# Fitting a minibinder to a MIP18 family-like domain

How can a small helical protein cover a surface where oily side chains lie among polar and charged ones? Burying nonpolar surface generally pays, but stripping water from a polar group is costly unless it finds a new partner. The target here is a MIP18 family-like domain-containing protein from Pseudomonadota, and the binder has 78 residues. All structures and outcomes below come from computer prediction, not from measurement.

Target sequence: MKSTKTTEVWQVLSRVCDPELDEPITDLNFIEEVIISESGSVKVKFRLPTAWCSPNFAWLMASGIQNEISNLPWVKNVQPILRDHIFGDKINEGLTAGNSFGEVFAGEANGDIEEVKKKFIIKAFQRRQELVIKDLLKEGIKVSELLSMNLNDLRSFNYSNDEADNNRHRYIEAHENVTASNSAAFIDENEEQIKLENFKIRMEKLRATRLNMEFTGSVCRSLLKVRDKSELTEEKV

Starting binder: NDFKEYVIKSELKIEKLAKKVLKEKDPKAKKKGKKQVDKDSHKLMNDLFLNTDEFIKFNFKEVKKIMEKIIKLMEKLF

Predicted complex (target, then binder):
Amino acid sequence: MKSTKTTEVWQVLSRVCDPELDEPITDLNFIEEVIISESGSVKVKFRLPTAWCSPNFAWLMASGIQNEISNLPWVKNVQPILRDHIFGDKINEGLTAGNSFGEVFAGEANGDIEEVKKKFIIKAFQRRQELVIKDLLKEGIKVSELLSMNLNDLRSFNYSNDEADNNRHRYIEAHENVTASNSAAFIDENEEQIKLENFKIRMEKLRATRLNMEFTGSVCRSLLKVRDKSELTEEKV
Amino acid sequence: NDFKEYVIKSELKIEKLAKKVLKEKDPKAKKKGKKQVDKDSHKLMNDLFLNTDEFIKFNFKEVKKIMEKIIKLMEKLF
């Protein structure tokens, strides 16, 4: 756990987030074990809190592990190993073989994985934007002032607490996933700076995304509770 | 509104399937039916999650009521 390679792997793993929570899988304690060979092979054993969650969310996390670690220059290959999941073997085997989500889950009503990934990126961006705007408003920044900020202004802003600083960091990461070129701190999904006359509408949209994520997370947990209650009558895997 | 109609139709289909599964006497067919209800319910929840712009056009109380019906049916099945 103290080698430079181990530190690099754990750092890139922290870029992989749970789609429903928008939190790093490393902070959620999903990673059971990282095994690095002398040849540059990396195995990552991980578990999700529930065995049944959508195969597209499980795939996005497993493929995210594979993709992020593969970007390290010394890595030869990556084997994510999802344990204790009803689709775990299917996902693990498919990713190891280099198959696409569509090839592995052909004929199932799971949708286009790239479209799902794009929606996840946008929702994470929106959730993180709401947090940073609220943090700046709490610091006494006027709406007209915050909407005129560029990324450098945001990076250099002196927050009074660590939570706001973390929110800023995570928002800047999400901003980079939305645009490579626009330096305005607060942009919409069309990469256009949010204007003062549209601020109220923007905040309503951001609130709607937060409520959507909170609602669907609550429903998911309720459906899970029903499944867990029945596990004595049926094998999970 | 096409998405709202999809959600309502999906709940109705899930409800019909769940009621059929409750009456099913063959243990193998019943187990398969329960699995399908579970899959369809999670798909609807995922579609609500993934379609934020269409979700906000719903009355929140209406969406909650629809999903509470599904949860109650799942409780009866499992």

Each mutant carries one substitution in the binder and is compared with the baseline, the best design up to that point.

## 1. F49S

Phe49, in the binder's second helix, touches target Glu20, Phe57, Lys123 and Thr216. What happens if it shrinks to serine?

Prediction: The calculation is indifferent, and the baseline stays. Ser49 keeps the Thr216 contact and a backbone hydrogen bond to Lys123, and adds another hydrogen bond to that lysine. The polar gain may offset the loss of the ring.

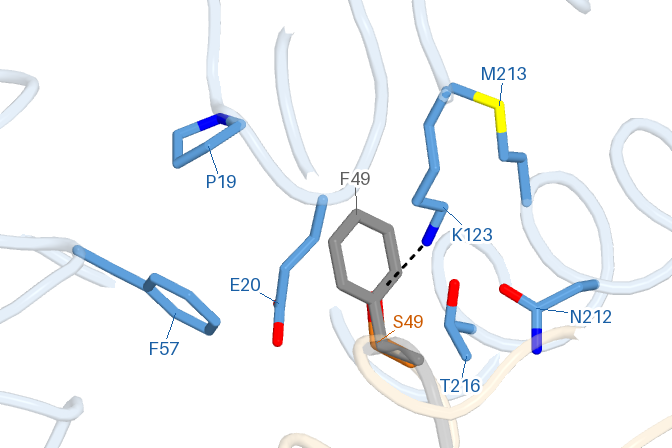
F49S is shown near target Glu20, Phe57, Lys123 and Thr216, with the old side chain gray, the new one orange and target residues blue. These views use one predicted model apiece and draw its polar contacts as dashes; a bond that most other predictions lack is treated as absent in the text.

## 2. L50E

Neighboring Leu50 rests against target Val116 and Lys119. How does glutamate fare there?

Prediction: It is expected to hurt and is dropped. Glu50 still touches Val116 and has a backbone hydrogen bond to Lys119, but no salt bridge forms. An unpaired charge probably suits this patch less than leucine does.

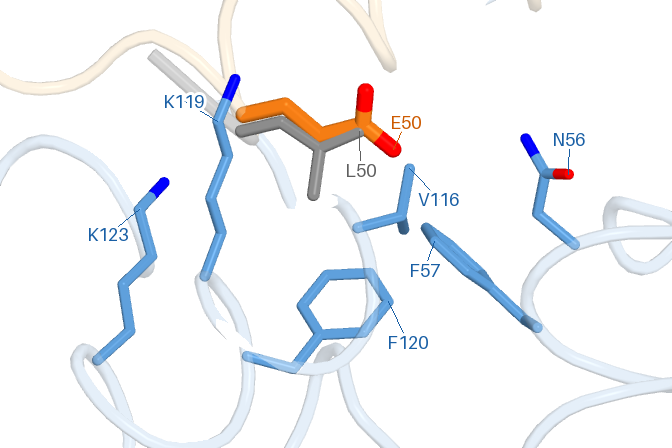
L50E is shown with target Val116, Lys119 and Phe120.

## 3. I56V

Binder Ile56, in the third helix, touches target Ala208. What does removing one carbon do?

Prediction: The calculation has no real preference, so isoleucine remains. Valine also reaches Ala208, suggesting that the extra carbon adds little.

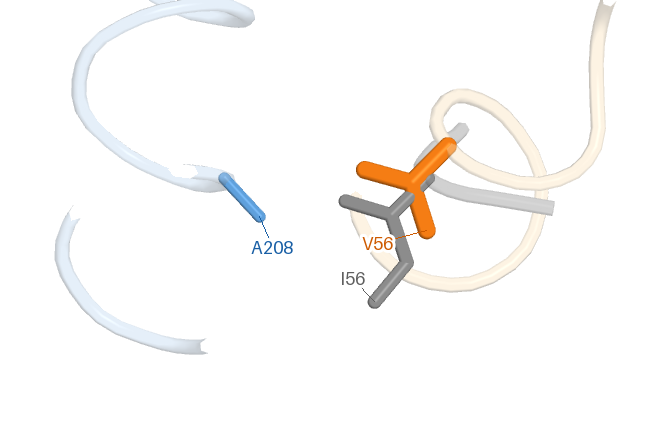
I56V is shown beside target Ala208.

## 4. M67H

Met67, in the fourth helix, lies across target Phe215 and Val219. What does histidine make of this spot?

Prediction: M67H is favored and becomes the baseline. His67 keeps the Phe215 contact and hydrogen-bonds to target Ser218, so its polar ring plausibly serves both an aromatic and a hydroxyl neighbor. The binder also shifts, with its Asp38 trading a salt bridge to target Arg227 for contacts with target Thr50 and Trp52, so the gain may not be purely local.

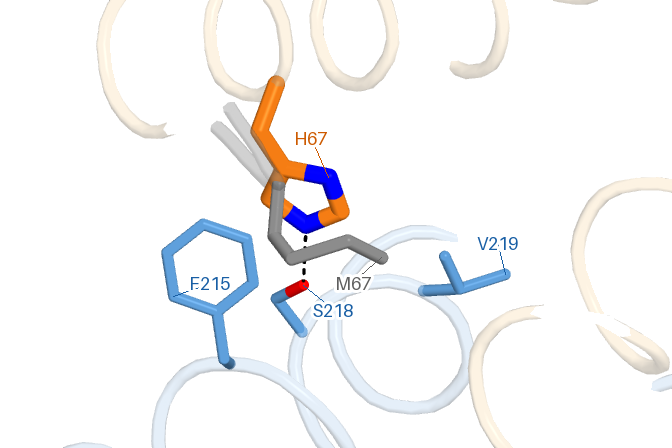
M67H is shown with target Phe215, Ser218 and Val219, the old binder laid onto the new pose.

## 5. K39M

In the second helix, Lys39 leans on target Trp52. What follows from swapping it for uncharged methionine?

Prediction: The calculation strongly disfavors the mutant, which is discarded. It yields no reliable bound arrangement, so there are no new contacts to read. Lysine's charge may matter beside the aromatic ring, but that is conjecture.

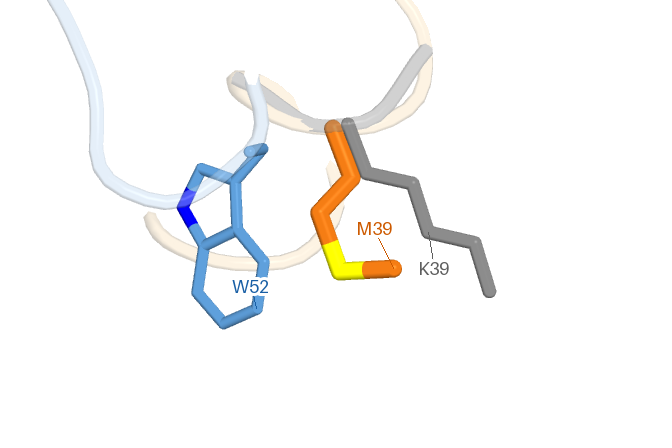
K39M is shown beside target Trp52.

## 6. T52V

Binder Thr52, in the third helix, touches target Asn212 and hydrogen-bonds to target Lys123. What if valine puts a methyl in place of its hydroxyl?

Prediction: This is expected to hurt badly, and threonine stays. Val52 touches both residues but loses the hydrogen bond. Since the shapes are so similar, the hydroxyl probably matters in these polar surroundings.

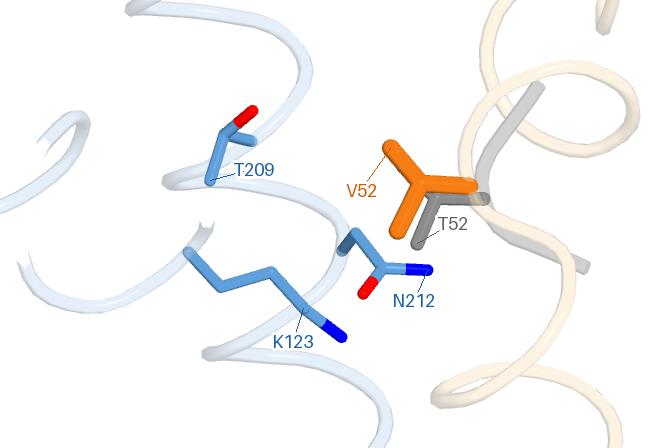
T52V is shown among target Lys123, Thr209 and Asn212.

## 7. E75D

Glu75, in the fourth helix, forms a salt bridge with target Lys225. How does the shorter aspartate compare?

Prediction: E75D is heavily disfavored and is set aside. Asp75 hydrogen-bonds to target Ser222, and the salt bridge disappears. The charge is unchanged, so reach is the likely issue.

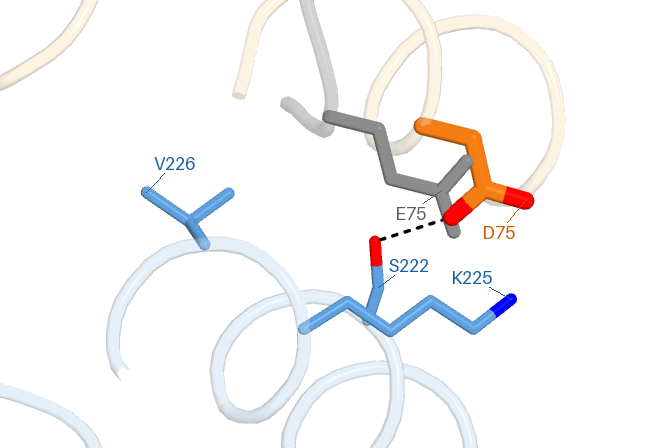
E75D is shown with target Ser222, Lys225 and Val226.

## 8. F55R

Phe55, in the third helix, sits against target Asn212 and Phe215. What is the effect of arginine?

Prediction: The substitution is expected to do serious harm and is not kept. The calculation finds no convincing placement for the binder. A flexible, charged chain is presumably a poor stand-in for a ring at this spot.

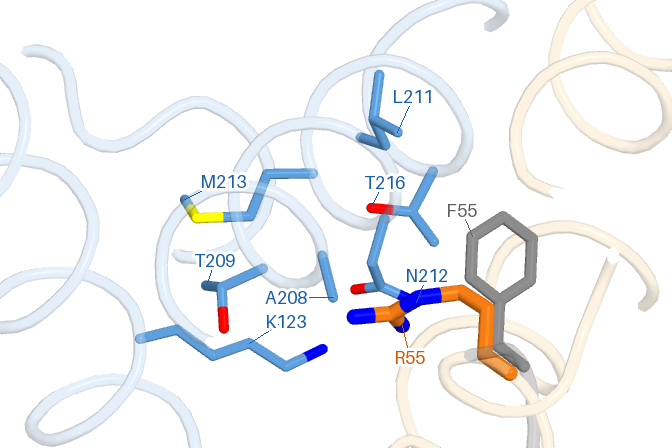
F55R is shown near target Leu211 and Asn212, the mutant laid onto the earlier design's pose.

## 9. M45W

From the second helix, Met45 contacts target Phe215, Thr216 and Val219. What does the larger tryptophan do?

Prediction: The calculation disfavors it sharply, leaving the baseline unchanged. Trp45 retains only Val219, and the salt bridge from binder Glu75 to target Lys225 is lost. The rigid ring probably cannot settle where methionine does.

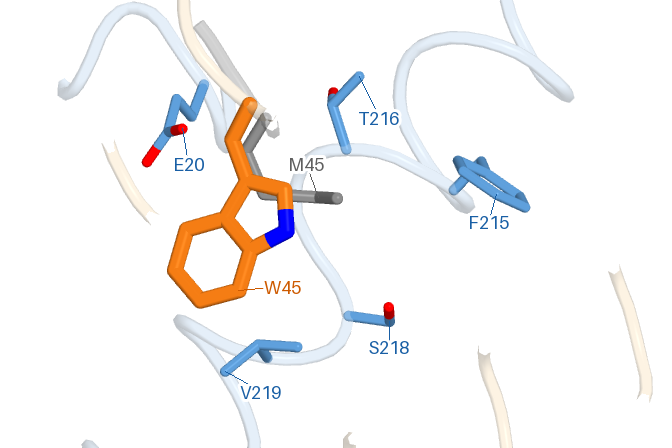
M45W is shown with target Phe215, Thr216 and Val219.

## 10. N46F

Next door, Asn46 hydrogen-bonds to target Ser54 and Asn56. What comes of replacing it with phenylalanine?

Prediction: N46F is expected to help and joins M67H in the baseline. The ring still touches Ser54 and Asn56 and extends to target Phe57 and Val116. Covering this nonpolar surface apparently outweighs the lost hydrogen bonds.

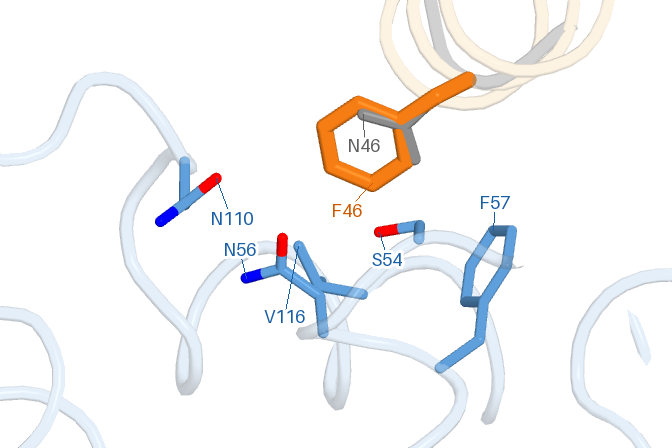
N46F is shown among target Ser54, Asn56, Phe57 and Val116.

## 11. H42A

His42, also in the second helix, touches target Thr50, Trp52 and Val219. What happens when it is trimmed to alanine?

Prediction: The mutant is disfavored, so histidine stays. Ala42 reaches only Trp52 and is probably too small to bridge the target's loop and helix.

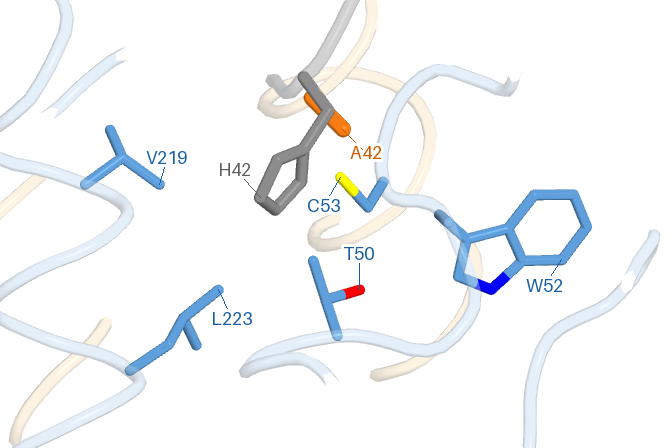
H42A is shown with target Thr50, Trp52 and Val219.

## 12. L48K

Leu48, late in the second helix, lies against target Phe215. How does lysine behave there?

Prediction: L48K is expected to hurt considerably and is dropped. Lys48 touches Phe215 and target Thr216, with a backbone hydrogen bond to target Asn212, while binder Met45 loses Phe215. An unpaired charge likely disturbs this nonpolar cluster.

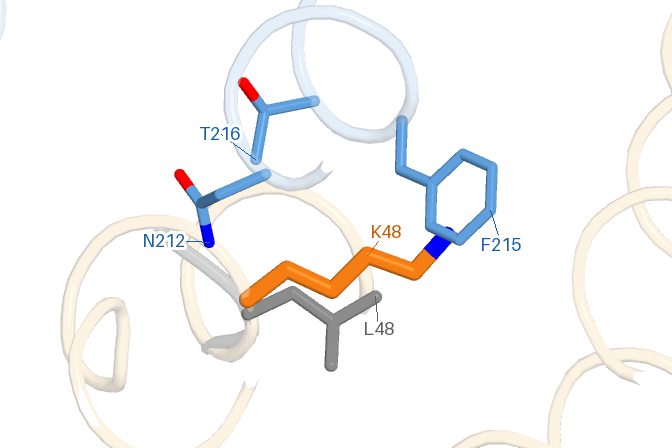
L48K is shown beside target Asn212, Phe215 and Thr216.

## 13. H67D

Binder His67 touches target Phe215 and hydrogen-bonds to target Ser218. What changes with aspartate?

Prediction: Aspartate is strongly disfavored, and His67 remains. Asp67 keeps the hydrogen bond but loses Phe215, which both methionine and histidine reach. The bond alone seems insufficient, and the added charge may also be costly.

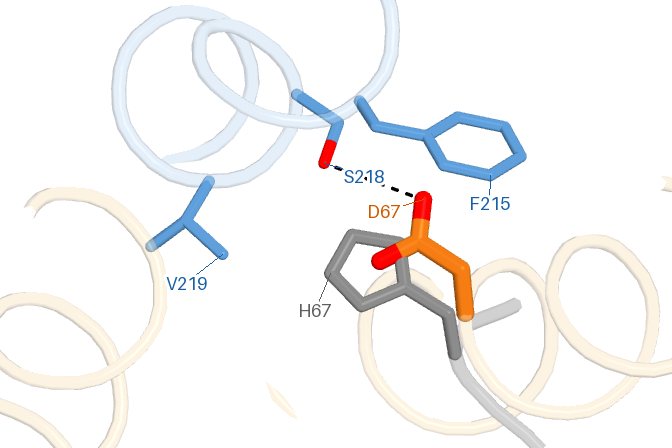
H67D is shown with target Phe215, Ser218 and Val219.

## 14. F55I

In the current baseline, binder Phe55 contacts target Leu211, Asn212 and Phe215. How does isoleucine, nonpolar but branched, perform?

Prediction: It is expected to hurt greatly and is not adopted. Ile55 touches only Asn212, suggesting that nonpolar character cannot make up for the ring's reach and shape.

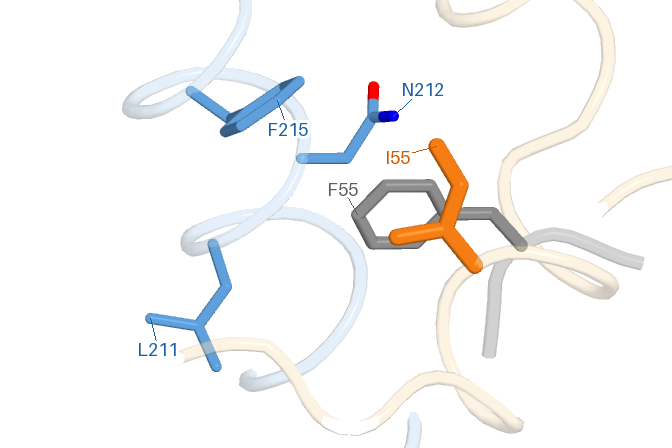
F55I is shown with target Leu211, Asn212 and Phe215.

## 15. D38F

Asp38, in the second helix, hydrogen-bonds to target Thr50 and touches target Trp52. What does phenylalanine do here?

Prediction: The calculation rates the two about equally, and Asp38 stays. Phe38 meets target Trp52, Pro55, Ile86 and Phe87, but the binder shifts. The Thr50 hydrogen bond goes, as does the contact between binder Lys39 and Trp52, so gains and losses may cancel.

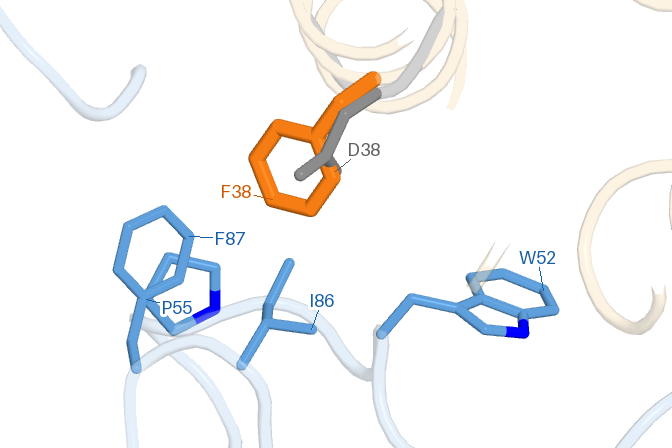
D38F is shown with target Trp52, Pro55, Ile86 and Phe87, the old binder laid onto the new pose.

## 16. F55M

What if binder Phe55, against target Leu211, Asn212 and Phe215, becomes the longer-reaching and more flexible of the aliphatic alternatives, methionine?

Prediction: F55M is strongly disfavored and is discarded. Met55 keeps Asn212 and Phe215 but misses Leu211, a modest contact change that hardly explains so large a drop. Taken with arginine and isoleucine, it suggests a need for the flat aromatic ring.

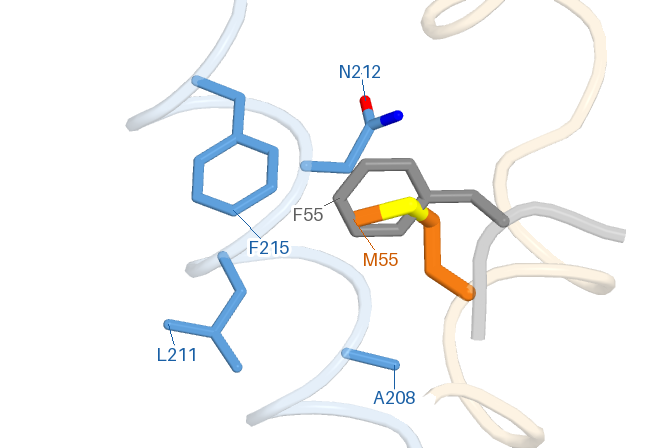
F55M is shown with target Leu211, Asn212 and Phe215.

## 17. F49S

With M67H and N46F in place, binder Phe49 touches target Phe57, Val116, Lys119, Phe120 and Lys123. How does serine fare in this setting?

Prediction: The calculation favors it, making this mutant the baseline. Ser49 touches Phe120 and target Thr216 and keeps the backbone hydrogen bond to Lys123, although binder Thr52 loses its bond to that lysine. The contacts do not clearly explain the gain. Binder Phe46 now covers target Phe57, perhaps making a second ring redundant or crowded, which would fit serine being merely neutral in the starting design.

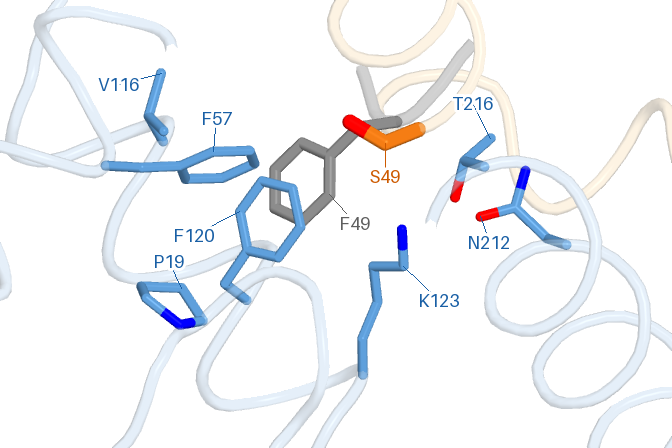
F49S is shown among target Phe57, Phe120, Lys123 and Thr216.

## The resulting design

The best design combines N46F, F49S and M67H. The calculation favors it by a wide margin over the start and models its interface with confidence.

Final binder: NDFKEYVIKSELKIEKLAKKVLKEKDPKAKKKGKKQVDKDSHKLMFDLSLNTDEFIKFNFKEVKKIHEKIIKLMEKLF

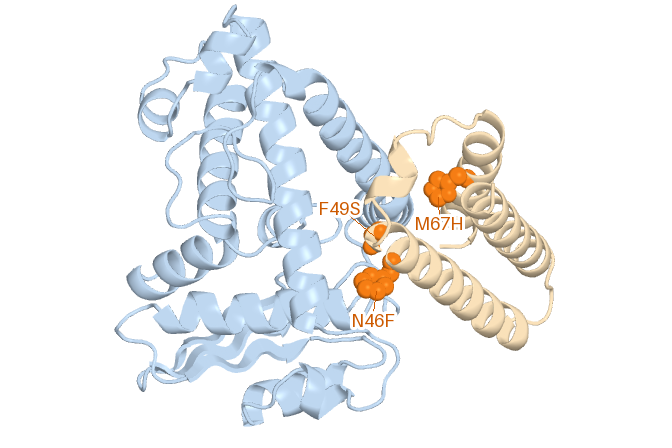
The whole final complex is shown with the target pale blue, the binder pale orange and the side chains that differ from the start as orange spheres.

## What does this target want from a binder?

The predictions favor close, largely nonpolar cover along the target helix bearing Phe215 and Val219, supplied by binder Met45, Leu48 and Phe55. Position 55 prefers its aromatic ring to every alternative tried. At position 67, they favor histidine, which reaches both target Phe215 and Ser218.

Toward target Phe57, the calculation prefers phenylalanine at binder position 46 and, in that background, a small serine at 49. Near target Trp52, it favors keeping binder Lys39 and His42. Binder Glu75 appears to need its full length to reach target Lys225. Threonine is preferred to valine at binder position 52, though its hydrogen bond to target Lys123 is absent from the final model. Binder positions 38 and 56 tolerate the substitutions tried.

The predictions argue against the charged replacements tried at binder positions 48, 50, 55 and 67, against tryptophan's bulk at 45, and against shortening 42 or 75. They also favor retesting a neutral substitution once its neighbors have changed.